The target is a rhodanese-related sulfurtransferase from Marinobacter.

Target sequence: MEQVITKKVQPEQVHERVAAGAVLVDVREHDYYSRFHLPEAINISVRAINLQAPDVLTDRDQEIICYCNGGTRGPRAAKALMELGYRNVAVLDGGLRRSMSMFEGQ

Starting binder sequence: QLSAEEVDKLPPAELARIGDAITRLFGSSKYAALSMPARARAVREELGISQRTFDKGFDALDQKEDEIERAKERRERQ

All structures and binding outcomes here are computed predictions, and none has been measured in an experiment.

## Variant 1: T23S

Does T23S strengthen binding to the target?

Prediction: No, binding stays about the same. In the binder's second helix, T23 rests against target Y32 and F36 and hydrogen-bonds to target R35. Serine keeps the hydroxyl and its bond but loses the packing, suggesting that threonine's methyl adds little. The template, meaning the best design so far, remains the starting binder.

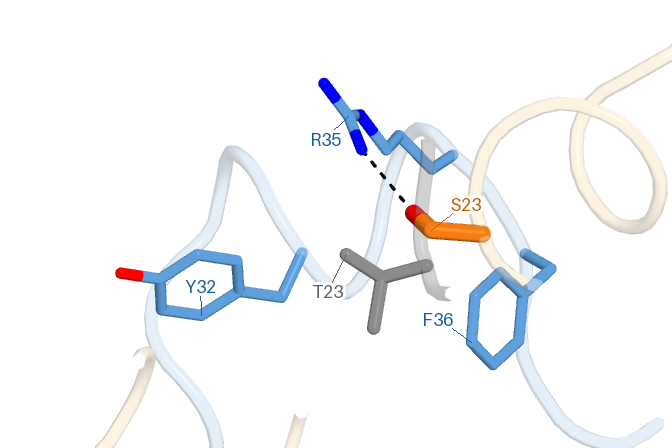
T23S near target Y32, R35 and F36, with the old side chain gray, the new one orange and target residues blue. These views use one predicted model apiece and draw its polar contacts as dashes; the description keeps to bonds found in a majority of the models.

## Variant 2: E69M

Would E69M hurt how this binder sticks to the target?

Prediction: No, it likely has no real effect. Binder E69, in the fourth helix, forms a salt bridge with target R47 but also lies against the negative target E29. Methionine still touches R47 and removes both the attraction and the repulsion, which may cancel. The template keeps E69.

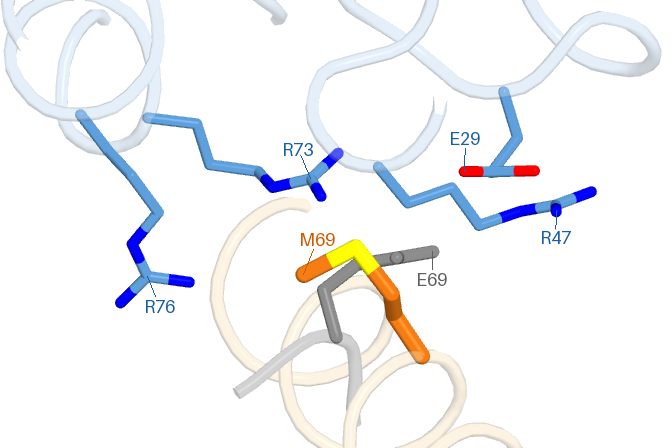
E69M with target E29, R47, R73 and R76.

## Variant 3: F26M + A38Y

Say we build F26M + A38Y into the binder. Gain, loss, or no real change in binding?

Prediction: Gain. Binder M26, in the second helix, meets the same target residues as the phenylalanine did, F36 and M100. Its flexible chain may fit this hydrophobic patch more comfortably than a rigid ring. Position 38, in the third helix, has no lasting target contact before or after. Neither replacement can be credited alone, and both enter the template.

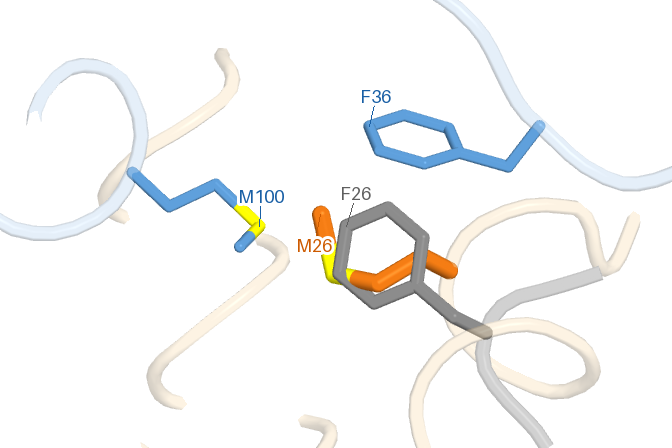
F26M beside target F36 and M100.

## Variant 4: Q51N

If Q51N goes into the binder, is the complex more or less stable?

Prediction: Less stable. Binder Q51, in the fourth helix, makes no consistent contact with the target, and the shorter asparagine only grazes target E104. These contacts do not explain the loss. Q51 stays.

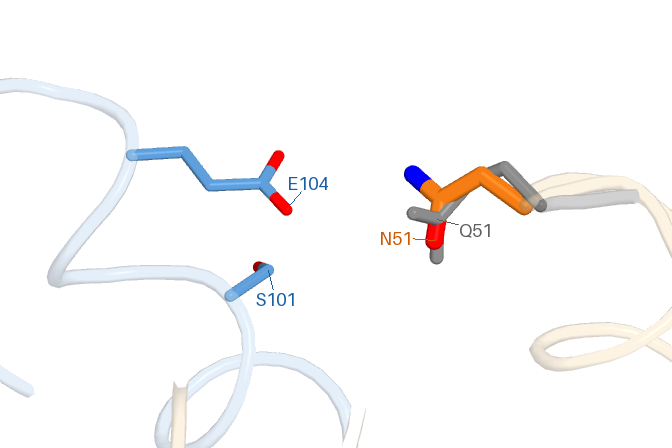
Q51N near target S101 and E104.

## Variant 5: P37K + R44H

Following P37K + R44H, how does binding compare with the template's?

Prediction: It is comparable. In the binder's third helix, P37 lies against target F103. Lysine instead meets target S101, forms a salt bridge with E104, and makes backbone hydrogen bonds with M100 and F103. Binder position 44 has no steady contact either way. The added polar contacts bring no net gain, perhaps because water competes for them. Neither replacement is kept.

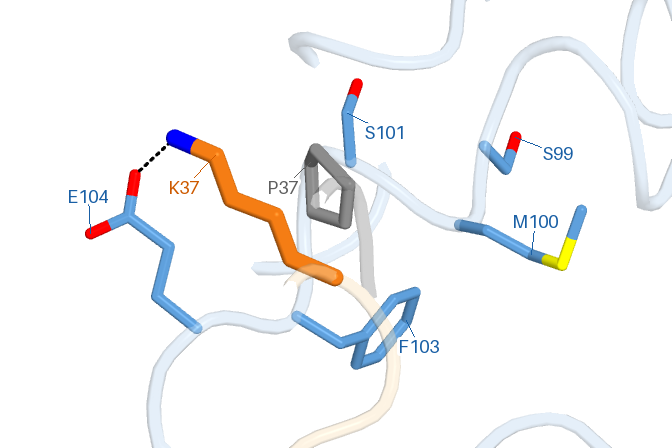
P37K with target S99, M100, S101, F103 and E104.

## Variant 6: P37L + R41T

Would dropping P37L + R41T from the panel mean missing a better binder?

Prediction: No, binding declines with this pair. Leucine at binder position 37 touches target F103 just as proline does, while position 41, in the same helix, has no regular target contact as arginine or threonine. The contacts give no clear cause, and the template stands.

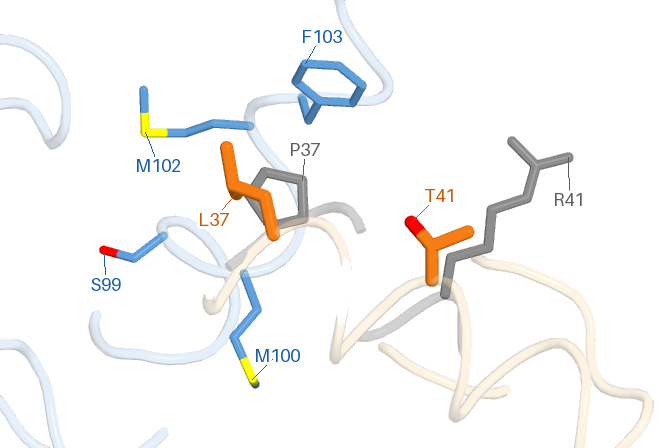
P37L + R41T near target S99, M100, M102 and F103.

## Variant 7: D62Y

Does D62Y strengthen binding?

Prediction: No, binding gets weaker. Binder D62, in the fourth helix, nestles against target C68, N69 and R73, hydrogen-bonding to T72 and to the backbone of N69 and G70. Tyrosine touches target N69 and G71 but trades that network for bonding to the G71 backbone. A small carboxylate probably suits this polar site better than a bulky, neutral ring. D62 stays.

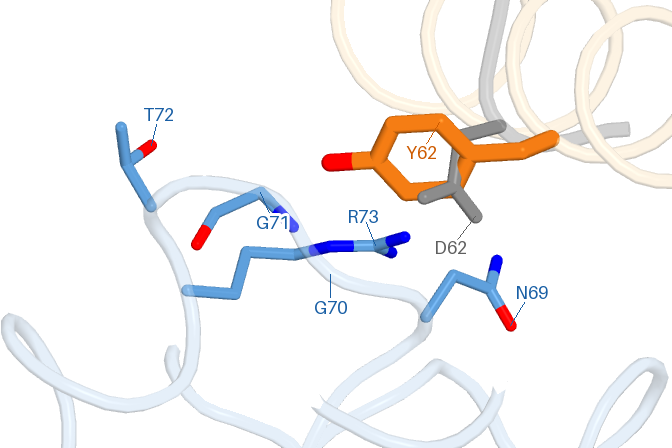
D62Y with target N69, G70, G71, T72 and R73, the old binder laid onto the new pose.

## Variant 8: K30R + D62E

Would K30R + D62E hurt binding?

Prediction: Yes, it is expected to hurt. Binder position 30, in a loop, has no steady target contact either way. Glutamate at 62 keeps the charge, forming a salt bridge with target R73 and a hydrogen bond with N69, but loses aspartate's bonds to the target backbone and T72. Length may therefore matter as well as charge, though K30R could contribute. Both are set aside.

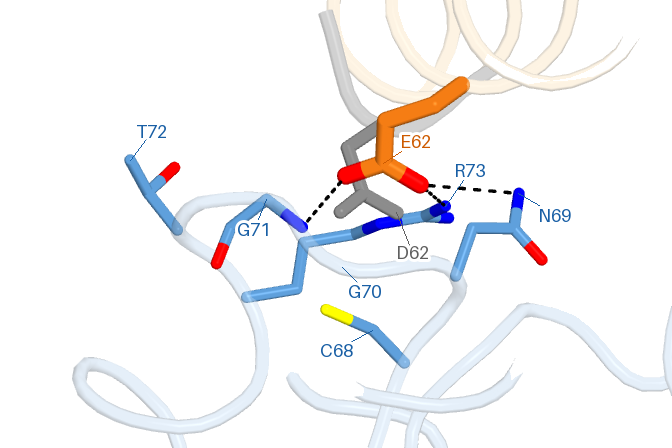
D62E with target C68, N69, G70, G71, T72 and R73.

## Variant 9: D20S + M26F + F58V + D66A

Say the binder takes D20S + M26F + F58V + D66A. Gain, loss, or no real change?

Prediction: Loss. In the binder's second helix, S20 gives up aspartate's hydrogen bond to target Y32, and the restored F26 still touches target F36 and M100. In the fourth helix, V58 keeps target N69, R97 and M100 but no longer reaches L96, and A66 loses the salt bridge with target R73. Thinner packing and lost polar contacts could both matter. The template is unchanged.

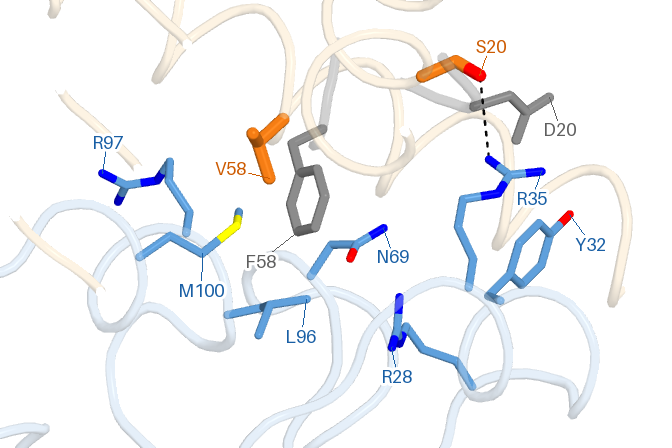
F58V and D20S with target R28, Y32, R35, N69, L96, R97 and M100.

## Variant 10: D55N

With D55N in the binder, is the complex more or less stable?

Prediction: About equally stable. In this template, D55 of the binder's fourth helix leans on target R97 without a salt bridge. The similarly shaped asparagine does the same, so the charge seems dispensable. D55 is retained.

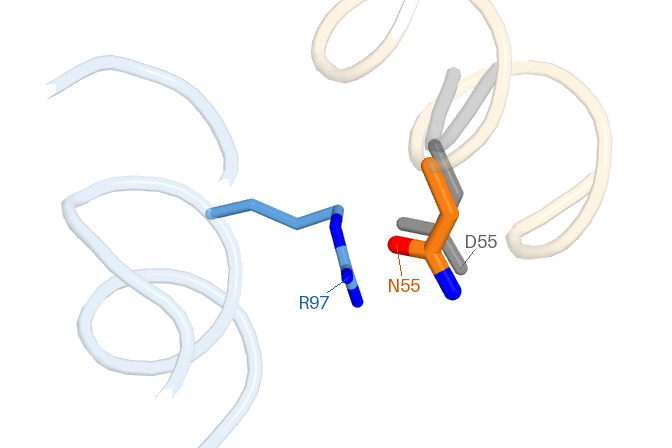
D55N beside target R97.

## Variant 11: D59N

Following D59N, how does the binder compare with the template?

Prediction: It binds better. One helical turn beyond position 55, binder D59 forms a salt bridge with target R97, and asparagine exchanges this for a hydrogen bond. Binder E65 also gains contacts with target R28 and N69. A neutral amide may cost less to pull out of water, or ease the crowding of negative charge on this helix. D59N joins the template.

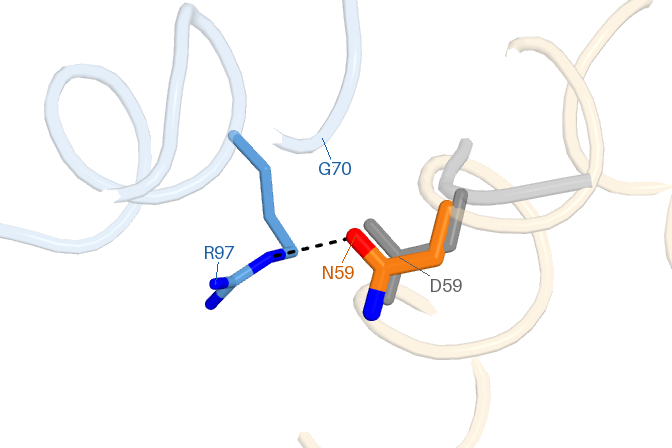
D59N with target G70 and R97.

## Variant 12: D62N + E65R + E69Y + K72E

Would leaving out D62N + E65R + E69Y + K72E mean missing a better binder?

Prediction: No, binding is far worse, and no reliable pose emerges. In the template's fourth helix, D62 bonds to the target stretch from N69 to T72, and E65 hydrogen-bonds to target N69. Binder E69 pairs with target R73 and R76, and binder K72 with target E29. Removing or reversing all these charges probably spoils the match to an arginine-rich surface, but the blame cannot be divided. None is kept.

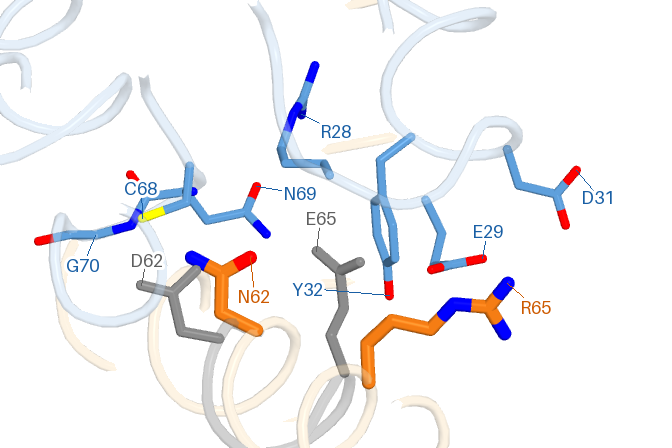
D62N and E65R with target R28, E29, D31, Y32, C68, N69 and G70, the variant laid onto the earlier design's pose.

## Variant 13: A21E + T23S + S28A + E73F

Does A21E + T23S + S28A + E73F strengthen binding?

Prediction: Yes, it does. Binder E73, in the fourth helix, has no steady contact, whereas F73 lies against target R47, and aromatic rings often pair well with arginine. Binder S23 leaves target Y32 and F36 and hydrogen-bonds to R35. Binder positions 21 and 28 form no lasting contacts, while D62 gains salt bridges with target R73 and R97. Since T23S alone was neutral earlier, F73 is a plausible but unproven contributor. All four enter the template.

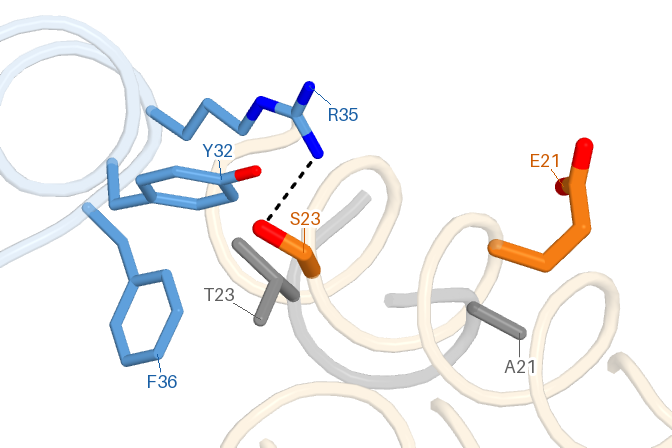
T23S and A21E near target Y32, R35 and F36.

## Variant 14: D62W + E65L

Would D62W + E65L hurt how the binder holds the target?

Prediction: Yes, severely, leaving no dependable model of the complex. In the template, binder D62 and E65 both hydrogen-bond to target N69 and pair with target R73, and D62 also pairs with R97. Tryptophan and leucine lack the carboxylates for these interactions, a likely reason for the loss. Both acids stay.

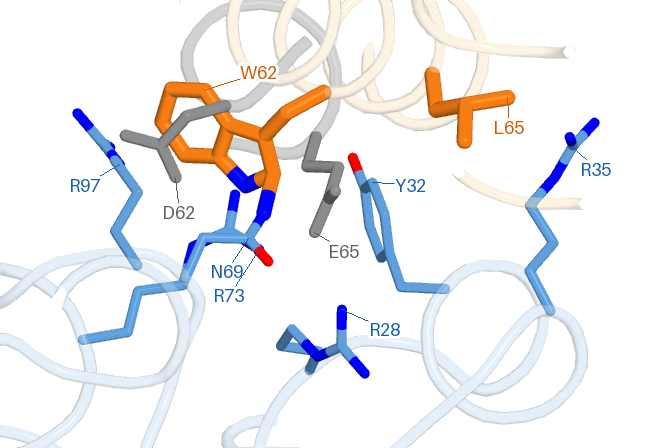
D62W + E65L with target R28, Y32, R35, N69, R73 and R97.

## Variant 15: G27D + F54L + L61Q + D66W

Say we introduce G27D + F54L + L61Q + D66W. Gain, loss, or no real change?

Prediction: A large loss, with the binder's placement uncertain. In the template, binder F54 covers target M100 and L61 rests on target Y32. Binder G27 only brushes target R35 and F36, as D66 does T72, R73 and R76. The replacements may weaken hydrophobic contacts while adding bulk where there is little room, but no single cause is isolated. The template stands.

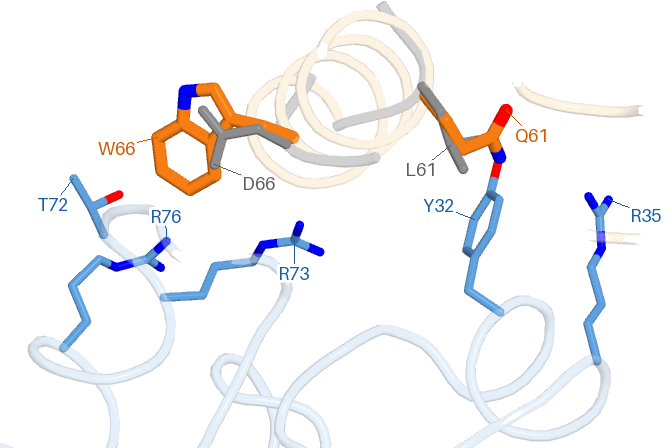
D66W and L61Q with target Y32, R35, T72, R73 and R76, the variant laid onto the earlier design's pose.

## Variant 16: F54Y + D62E + E65D + E76D

If F54Y + D62E + E65D + E76D go in, is the complex more or less stable?

Prediction: Far less stable, and no trustworthy pose is found. Tyrosine adds a hydroxyl to the binder ring that meets target M100. The other replacements alter the reach of acids that pair with target R73 and R97 (binder D62), R73 (binder E65) and R47 (binder E76). Every charge is preserved, which suggests that precise fit matters too. None carries forward.

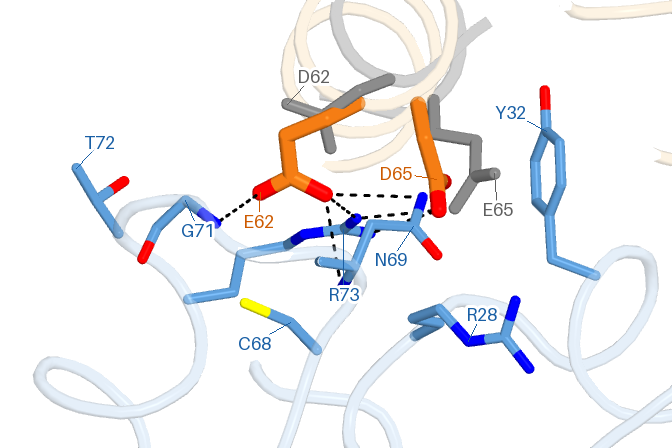
D62E and E65D with target R28, Y32, C68, N69, G71, T72 and R73.

## Variant 17: F58S + I68W

Following F58S + I68W, how does binding compare with the template's?

Prediction: It is much worse. Binder F58 spans target N69, R97 and M100, whereas serine touches only R97. Further along the helix, W68 reaches target E29 and R47, where isoleucine merely grazes Y32. Binder D62 also loses its salt bridges. As with F58V, a smaller side chain at 58 accompanies a loss, hinting that the ring fills important space, though neither change is tested alone. The template keeps F58 and I68.

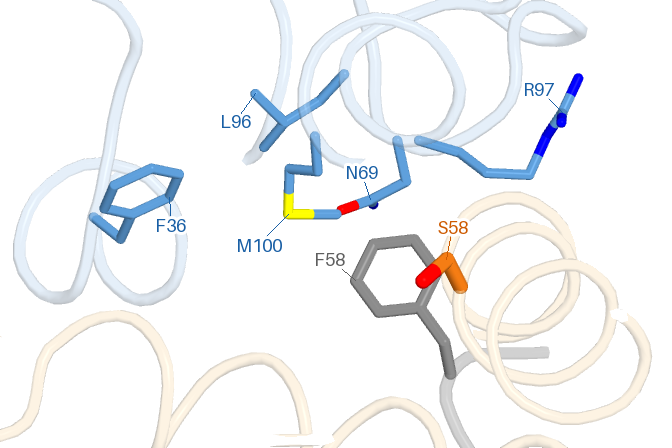
F58S with target F36, N69, L96, R97 and M100.

## Variant 18: M36L + P37Y + N59D + E69L

Would dropping M36L + P37Y + N59D + E69L mean missing a better binder?

Prediction: No, binding falls sharply. In the binder's third helix, L36 keeps target L38 but loses F36, and Y37 keeps target S101 through F103 but loses M100. N59D restores the salt bridge with target R97, undoing an earlier gain. Binder L69 leaves target E29, V46 and R47 and touches R76 without glutamate's salt bridge. Binder D62 loses its salt bridges too. The damage may be cumulative, and the template holds.

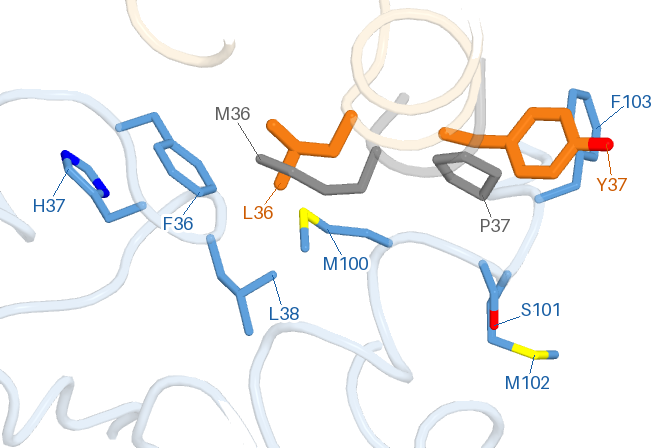
P37Y and M36L with target F36, H37, L38, M100, S101, M102 and F103.

## Variant 19: G27K + E69R

Does G27K + E69R strengthen binding?

Prediction: No, binding gets far weaker, and no convincing pose remains. Lysine at binder position 27 would bring bulk and positive charge near target R35. Arginine at binder position 69 would face target R47 and R76, the latter being glutamate's salt-bridge partner. Since neutral methionine was tolerated there earlier, repulsion seems likelier than a strict need for an acid, although either replacement could be responsible. Neither is adopted.

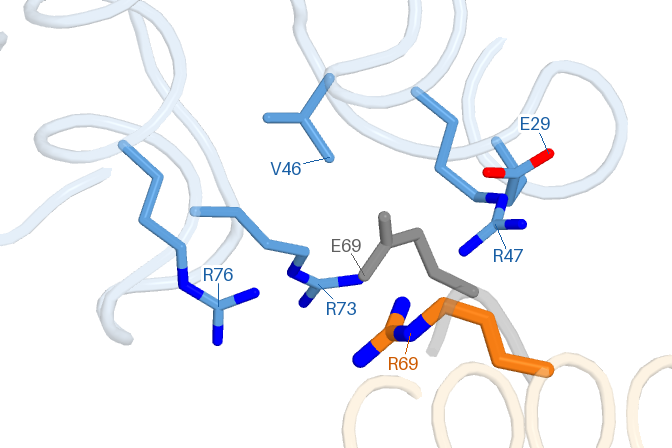
E69R with target E29, V46, R47, R73 and R76.

## The resulting design

The best design is variant 13, which carries A21E + T23S + F26M + S28A + A38Y + D59N + E73F. It is predicted to bind far better than the starting binder, with a confidently modelled interface.

Final binder sequence: QLSAEEVDKLPPAELARIGDEISRLMGASKYAALSMPYRARAVREELGISQRTFDKGFNALDQKEDEIERAKFRRERQ

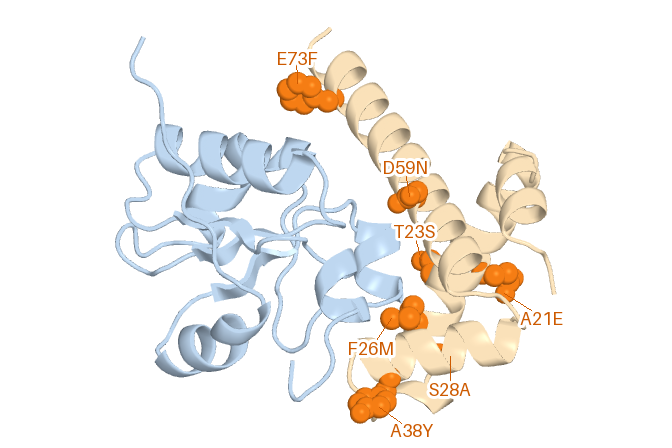
The whole final complex, with the target pale blue, the binder pale orange and side chains that differ from the start as orange spheres.

## What this target wants

The predictions favor a fourth helix with well-placed acids facing the target's arginines. Binder D62 has the strongest support, with E65 beside it at target N69 and R73. Binder E69 and E76 pair with target R76 and R47, although position 69 tolerated methionine. More negative charge is not always preferred: facing target R97, asparagine does better than aspartate at binder position 59 and as well at 55.

They also favor hydrophobic cover for target M100 and F36, supplied by binder M26, M36, P37, F54 and F58. Binder L61 rests on target Y32 and F73 on target R47, while D20 and the small polar S23 engage target R35. Most of these preferences are inferred from contacts and combined replacements.

The predictions argue against enlarging binder position 62 and against Q51N, whose cost is unexplained. More tentatively, they disfavor shrinking F58, adding bulk at binder position 27, and placing positive side chains at 65 or 69, opposite the target's arginines.